The target is a DUF86 domain-containing protein.

Target sequence: MDEDRLKRYWDKINLVSRRSNEIKRWTAMQPDDFITDEKTKLATYKAFQEIVEACMDMVAMICKDSKIPPKDDYTNIDLLGNIISFKNMKKTLIEANGLRNRLVHRYNTTDDLLAFESIKEILPGISKFIEGVKKWIRQTLKE

Starting minibinder sequence: MRKRKRTKEEEELLDELLDAAVDLFFELGDPPNEILDAPDGGDPEFVRMLPALGDAAFALIMSVVKARR

Folding the sequences together gives this model.
């Protein structure tokens, strides 16, 4: 792994960490207060979308760096499951990507209570994925 | 002259150094909220130093990678 590639991983890891911490602060309120706070709600949804986008980019990068041609997000998540560091991450990434897609395609009312609870439930799994990426990077740098 | 093989102990030290450098690098890029969000002011000079310390940790990573070759 060259210097530029490592910096790309690092930038995305830092983005995910920063956005995750913001969401933890912005959702430290009662659900009813969150639902009526339009500014905090939209900021939380945007931050979550950015987290998932960065995760999907890293999944694609890991596939490519593992000599697996990257494709669409869900296909990449399935392929990632064949890499030992990510064996148990498939469910979390599928759920995160599904929620991000629902938040992006707000054609009708989104169930904001469900979104609030789902985001908070998914974030610990995102943190586990990030630790998996760090571990995979360490192993790759040793090769 | 030919390169000598590294001992098992030398390989283990290089692995430990790489792990420590990578841990430091990621820690400096993801500081605790108590440091970033110190509402009573904190030390802005310390927070300002974190990017430079991160660059130093990155350089250490690259040095250890080169030493393994």
């Amino acid at each position: 792994m060259d210097e530029d590639r490592l910096k790309r991983y690092w930038d995305k890891i830092n983005l995910v960490s920063r956005r995750s911490n913001e969401i933890k602060r912005w959702t430290a309120m009662q659900p009813d207060d969150f639902i009526t706070d339009e500014k905090t709600k939209l900021a939380t949804y945007k931050a979550f979308q950015e987290i998932v986008e960065a995760c999907m980019d890293m999944v694609a990068m890991i596939c490519k760096d593992s000599k697996i041609p990257p494709k669409d997000d869900y296909t990449n998540i399935d392929l990632l499951g064949n890499i030992i560091s990510f064996k148990n991450m498939k469910k979390t990434l599928i759920e995160a990507n599904g929620l991000r897609n629902r938040l992006v395609h707000r054609y009708n009312t989104t169930d904001d209570l469900l979104a609030f609870e789902s985001i908070k439930e998914i974030l610990p799994g995102i943190s586990k994925f990030i630790e998996g990426v760090k571990k995979w990077i360490r192993q790759t740098l040793k090769e | 002259m030919r390169k000598r093989k590294r001992t098992k102990e030398e390989e283990e030290l290089l692995d430990e150094l790489l792990d420590a450098a990578v841990d430091l690098f990621f820690e400096l890029g993801d500081p605790p909220n108590e440091i970033l969000d110190a509402p009573d002011g904190g030390d802005p000079e310390f927070v300002r130093m974190l990017p430079a310390l991160g660059d130093a940790a990155f350089a250490l990573i690259m040095s250890v990678v080169k030493a393994r070759r």

All structures and binding outcomes described here were predicted by computation rather than measured.

The first variant was Asp19→Trp/Asn33→Ile/Asp37→Gln, all in the binder's first helix. Asp19 had formed a salt bridge with target Lys142, Asn33 a hydrogen bond with target Asn21, and Asp37 a salt bridge with target Arg25. The variant was expected to be a weaker binder than the starting design, which remained the incumbent. It could not be placed reliably on the target, so its contacts were unknown. Giving up these polar pairings together probably hurt, but no single mutation could be blamed.

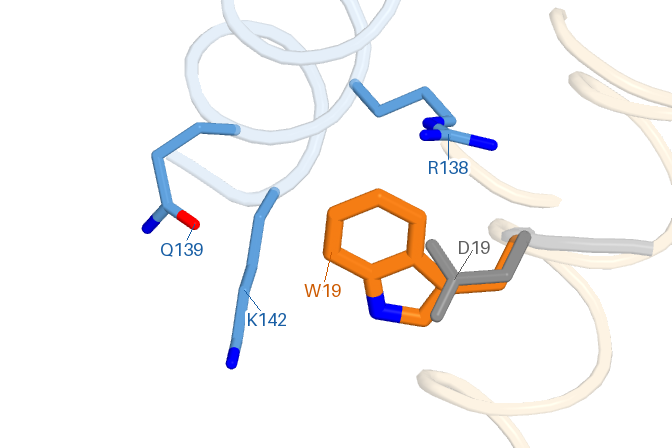
Asp19→Trp near target Arg138, Gln139 and Lys142, with the old side chain in gray, the new one in orange and target residues in blue. Only one of the repeated predictions is pictured each time, with dashes for its possible hydrogen bonds; only those that persist from model to model count as bonds in the text.

Met1→Ser changed the binder's N-terminal residue, which had no lasting contact with the target. Predicted binding was about the same, and the incumbent stayed. Serine made no consistent contact either, so the target presumably had little to sense here.

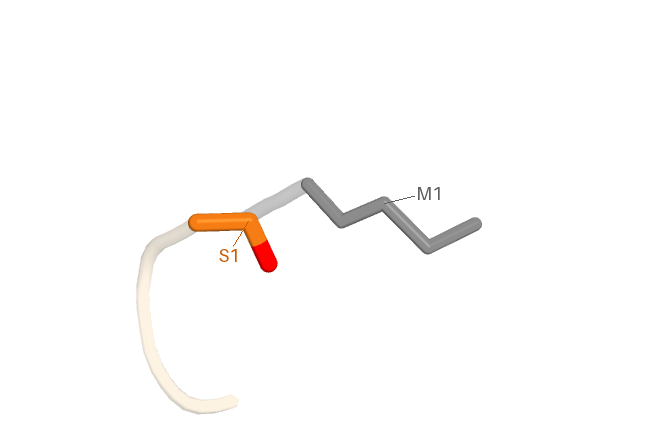
Met1→Ser, with the old binder overlaid on the new pose and no target residue near enough to draw.

Arg68→Glu reversed a charge near the end of the binder's second helix, where arginine lay against target Lys142 and hydrogen-bonded to its backbone. A weaker binder was expected, and the mutation was dropped. No dependable pose emerged. Glutamate might look like a natural partner for lysine, but its side chain cannot donate a hydrogen bond to a backbone carbonyl, which may have been arginine's job.

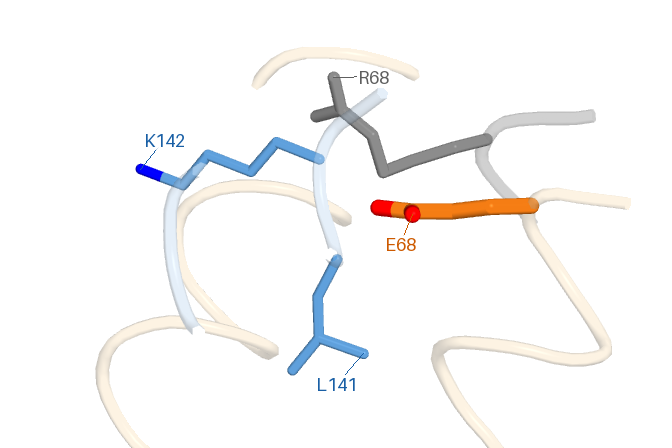
Arg68→Glu beside target Leu141 and Lys142.

Asp15→Asn removed a charge from a first-helix residue that only grazed target Lys142. The variant was expected to bind about as well as the incumbent and was not kept. Asparagine stayed just as peripheral, suggesting that this charge mattered little. Binder Asp19 picked up a salt bridge to target Arg138, with no evident benefit.

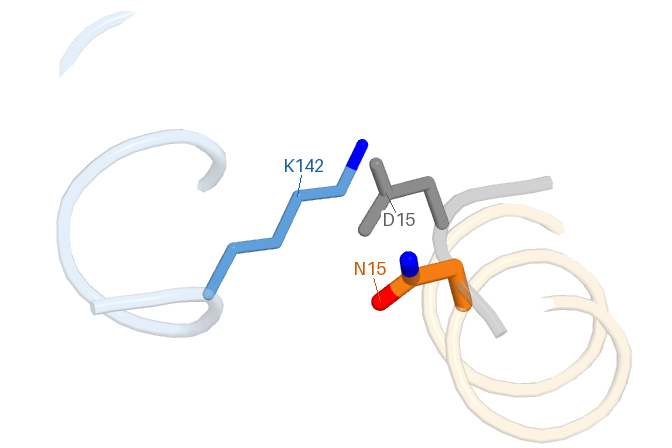
Asp15→Asn near target Lys142.

Phe26→Tyr added a hydroxyl to a first-helix ring that rested against target Trp10, Ile13 and Lys134. This came out level with the incumbent in predicted binding, so phenylalanine stayed. Tyrosine kept Trp10 and Lys134 but lost Ile13, and the bridge from binder Asp19 to target Arg138 appeared again. The site seemed to accept either ring.

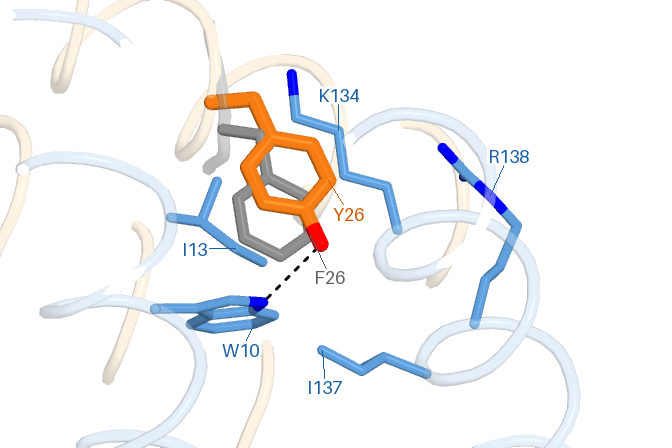
Phe26→Tyr among target Trp10, Ile13, Lys134, Ile137 and Arg138.

Asp15→Glu lengthened the binder's acidic side chain at the fringe of target Lys142. No real change in binding was expected, and the incumbent held. Even with the extra reach, glutamate only brushed the lysine, while binder Asp19 again paired with target Arg138. Together with the asparagine result, this suggested that position 15 lay outside the working interface.

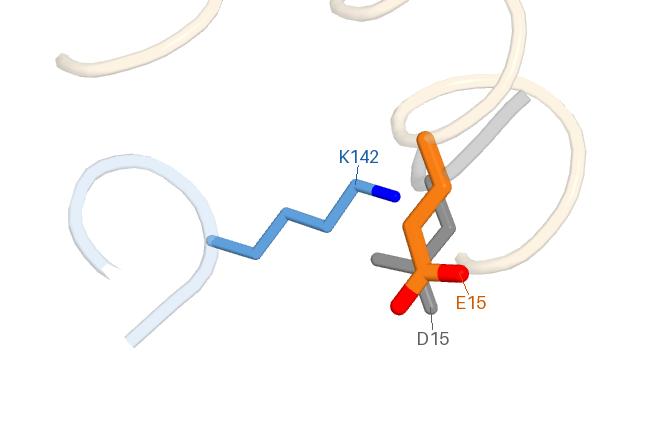
Asp15→Glu near target Lys142.

Arg68→Pro replaced the binder arginine that leaned on target Lys142 and bonded to its backbone. The result was expected to be a weaker binder and was set aside. As with glutamate, the pose was too uncertain to read. Proline can disturb a helix, but the simplest explanation covering both mutations was the loss of arginine's long, hydrogen-bond-donating side chain.

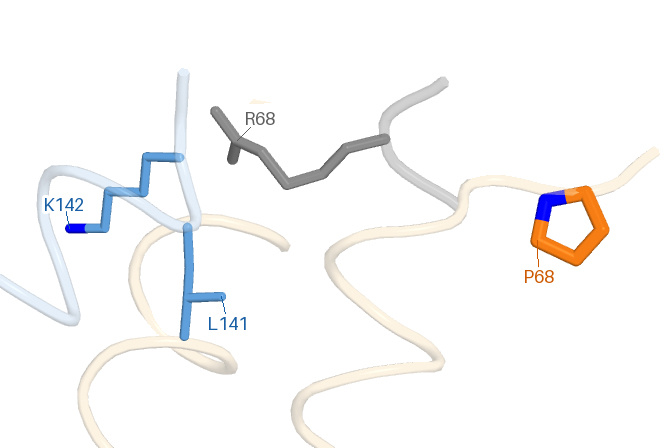
Arg68→Pro near target Leu141 and Lys142, with the variant overlaid on the earlier design's pose.

Phe58→Met altered a second-helix residue that sat against target Glu3, Leu6 and Lys7. This variant was expected to be a stronger binder, and it became the incumbent. Methionine touched the same residues. Binder Phe25 gained contact with target Leu6 and a hydrogen bond to target Trp10 involving the backbone, and binder Asp19 bridged to target Arg138. That bridge had already appeared without helping, so the likelier explanation was that a flexible side chain let this hydrophobic patch settle better than a rigid ring did.

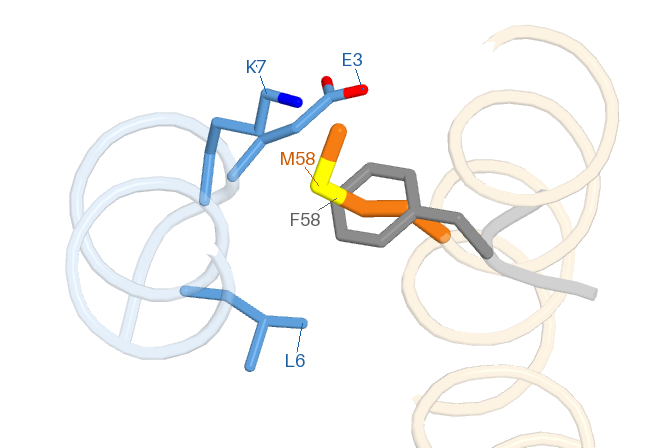
Phe58→Met against target Glu3, Leu6 and Lys7.

Asp19→Leu put a hydrophobic side chain in the binder's first helix, where aspartate now had salt bridges to target Arg138 and Lys142 and a backbone hydrogen bond with Arg138. The prediction was for a much weaker binder, and aspartate was retained. Leucine made only glancing contact with Lys142, and binder Phe26 came away from target Trp10. Leucine is close to aspartate in size, so the missing negative charge was the probable cause. That also fitted the earlier variant with tryptophan here.

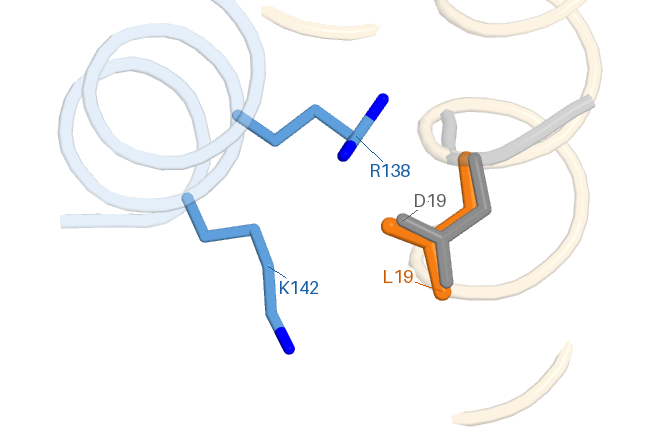
Asp19→Leu beside target Arg138 and Lys142.

Phe25→Leu trimmed a first-helix residue that contacted target Leu6 and Trp10 and shared a backbone hydrogen bond with the latter. Expected to be a stronger binder, the variant took over as incumbent. Leucine preserved those interactions. Binder Met58 now reached target Trp10 and left Glu3, while binder Phe26 lost target Ile13. The smaller side chain may have made room for methionine to close in on the tryptophan.

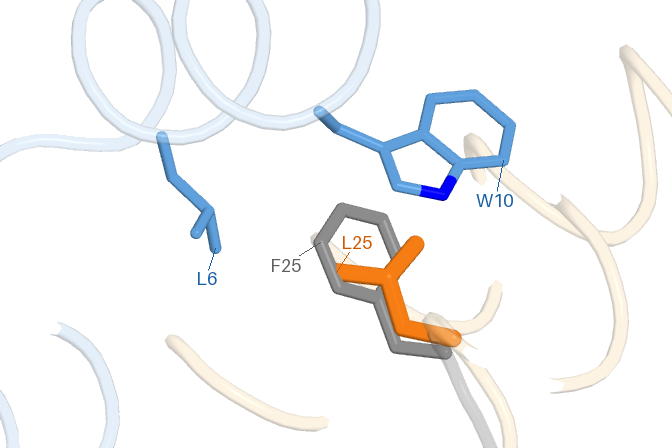
Phe25→Leu against target Leu6 and Trp10.

Asp37→Ala removed the carboxylate at the end of the binder's first helix that lay against target Arg25 and formed a salt bridge with it. Binding was expected to be essentially unchanged, so the mutation was not carried forward. Alanine touched target Asn21 and made a backbone hydrogen bond with target Arg25. Binder Asp30 traded its hydrogen bond to target Ser17 for a salt bridge to Lys134, though it also came near the like-charged Glu131. Binder Asn33 bonded to target Asn14, and binder Phe26 lost target Trp10. Either these shifts compensated or the original bridge was worth little.

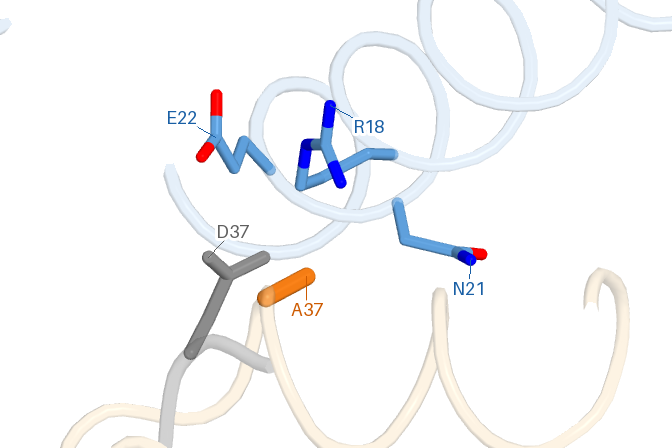
Asp37→Ala near target Arg18, Asn21 and Glu22, with the old binder overlaid on the new pose.

Pro32→Ile/Leu36→Lys/Gly54→Ala spanned both binder helices. Pro32 and Leu36, in the first, had no consistent target contact, and Gly54, in the second, just skimmed target Trp10. The combination was expected to be a stronger binder, and all three mutations entered the incumbent. Ile32 and Ala54 both pressed against Trp10, while Lys36 lay along target Arg18 despite their like charges. Binder Asn33 gained contact with that arginine and a hydrogen bond to the backbone of target Asn14. Binder Met58 swapped target Leu6 for Glu3, and salt bridges from binder Asp37 to target Arg25 and binder Asp55 to target Lys7 disappeared. Fuller burial of Trp10 was a plausible reason for the gain, as was replacing proline and glycine with better helix formers, but the contributions could not be separated.

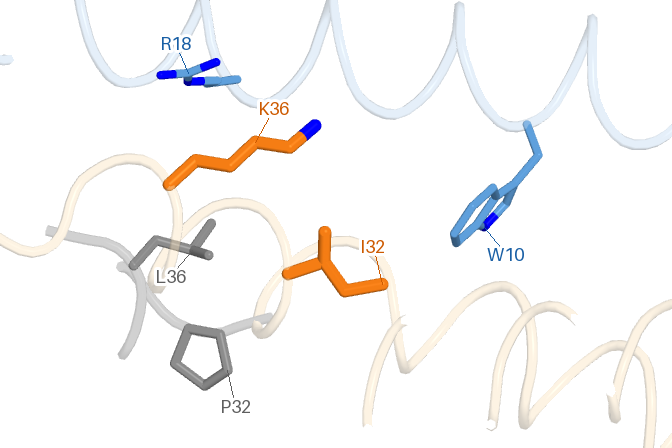
Leu36→Lys and Pro32→Ile near target Arg18 and Trp10, with the old binder overlaid on the new pose.

In Val22→Leu/Glu27→Ser/Ala38→Ser, only the binder's first-helix valine had a regular partner, target Arg138. Neither Glu27, in the same helix, nor Ala38, in the following loop, engaged the target. The variant was expected to be neither a stronger nor a weaker binder, leaving the incumbent in place. The serines made no lasting contacts. Leu22 reached target Leu141 as well as Arg138, but binder Ile61 lost Leu141 and binder Met62 lost target Leu6. The larger side chain may simply have taken over packing from a neighbor.

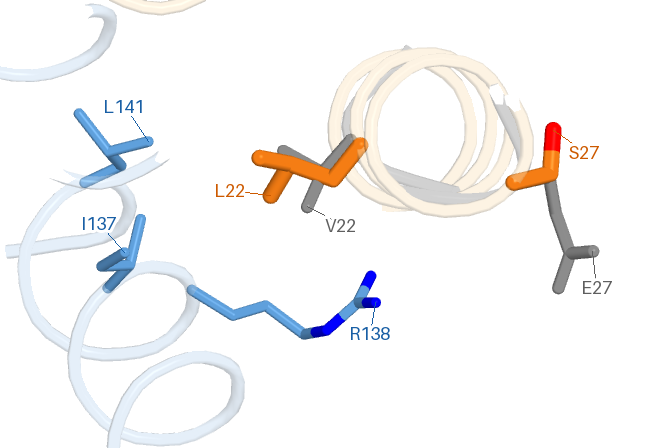
Val22→Leu and Glu27→Ser, shown with target Ile137, Arg138 and Leu141.

Ile32→Phe placed an aromatic ring where the binder's isoleucine met target Trp10. It was expected to make a weaker binder, and isoleucine stayed. Phenylalanine found no stable contact with the target, and binder Lys36 lost target Arg18, although binder Met58 regained target Leu6. The ring was probably the wrong size or shape for the space beside the tryptophan.

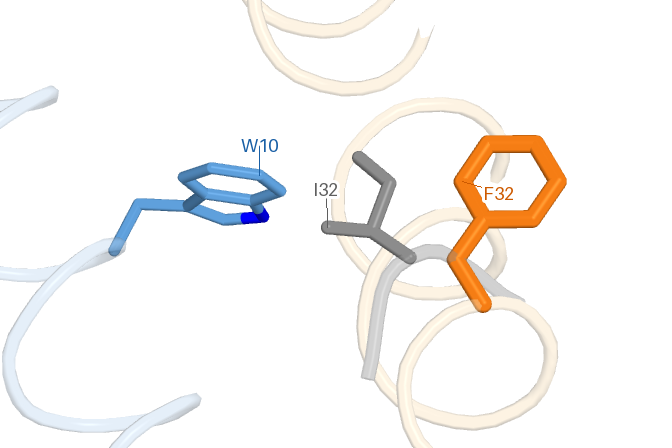
Ile32→Phe near target Trp10.

Leu25→Ala/Phe26→Leu/Ile32→Val shrank three first-helix side chains that all touched target Trp10. Binder Leu25 also had its backbone hydrogen bond there and contact with target Leu6, and binder Phe26 reached target Lys134 and Ile137. A far weaker binder was expected, and none of the mutations was kept. Ala25 retained only its packing against Trp10, Leu26 lost Ile137, and Val32 lost steady contact altogether. Binder Met58 regained target Leu6, but binder Asp19 let go of target Arg138 and binder Asp37 lost a salt bridge to target Arg18. Together the mutations likely left the hydrophobic center underfilled, though the share of each was unknown.

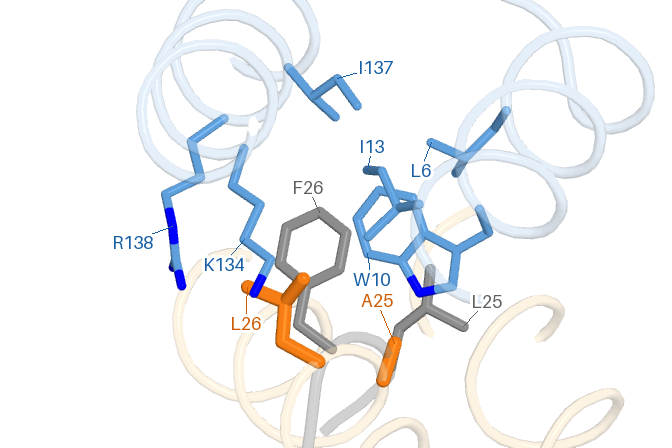
Phe26→Leu and Leu25→Ala among target Leu6, Trp10, Ile13, Lys134, Ile137 and Arg138.

Gly29→Leu/Lys36→Trp/Arg68→Asp changed a first-helix glycine that skimmed target Trp10 and Asn14, the binder lysine alongside target Arg18, and the second-helix arginine bonded to the backbone of target Lys142. This variant was expected to be a weaker binder, so the incumbent stood. Leu29 contacted target Trp10, Ile13 and Asn14, and Trp36 lay against target Arg18, but Asp68 hardly reached Lys142. Hydrogen bonds from binder Leu25, Asp30 and Asn33 to target Trp10, Ser17 and Asn14, respectively, were lost. In exchange, binder Asn33 found target Ser17, binder Asp37 found target Arg25, and binder Met58 found target Leu6. Losing Arg68 could have been enough, given the other substitutions there, although crowding by Leu29 or Trp36 could not be excluded.

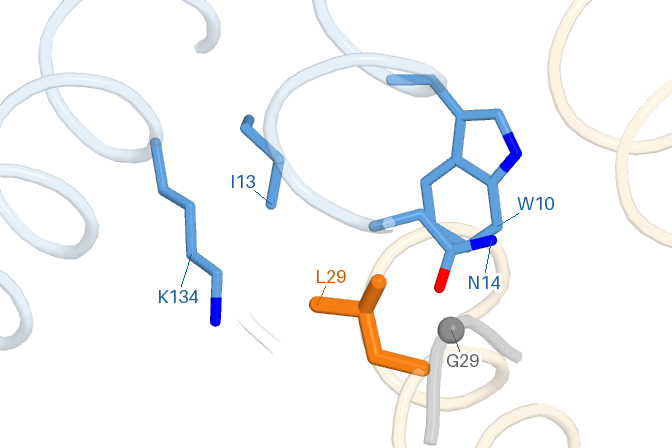
Gly29→Leu among target Trp10, Ile13, Asn14 and Lys134.

The best design overall carried Phe25→Leu/Pro32→Ile/Leu36→Lys/Gly54→Ala/Phe58→Met. It was expected to be a much stronger binder than the starting design, and its interface was predicted with confidence.

Final sequence: MRKRKRTKEEEELLDELLDAAVDLLFELGDPINEIKDAPDGGDPEFVRMLPALADAAMALIMSVVKARR

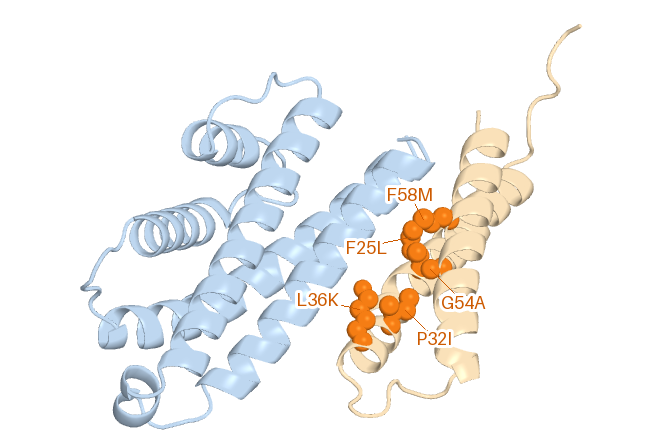
The final complex, with the target in pale blue, the binder in pale orange and the side chains that differ from the start as orange spheres.

For this target, the predictions favored a snug, mostly aliphatic cluster around Trp10, made of binder Leu25, Ile32, Ala54 and Met58 plus an aromatic ring at position 26. Fit appeared to matter more than bulk: phenylalanine did worse than the chosen residue at binder positions 25, 32 and 58, yet shrinking positions 25, 26 and 32 together was very costly. Binder Leu18, Ile61, Met62 and Val65 extended the hydrophobic surface over target Leu6 and Leu141, though they were never varied.

At the target's C-terminal end, the predictions favored acidic binder residues facing Arg138 and Lys142, notably Asp19 with the untested Asp23 beside it, and an arginine at binder position 68 to bond with the backbone of Lys142. They argued against a hydrophobic residue at 19 and against an acid or proline at 68. Binder Asp30, Asn33, Lys36 and Asp37 formed a more changeable polar edge along target Asn14, Ser17 and Arg18, while the substitutions tried at binder positions 1 and 15, and alanine at 37, made little difference to predicted binding.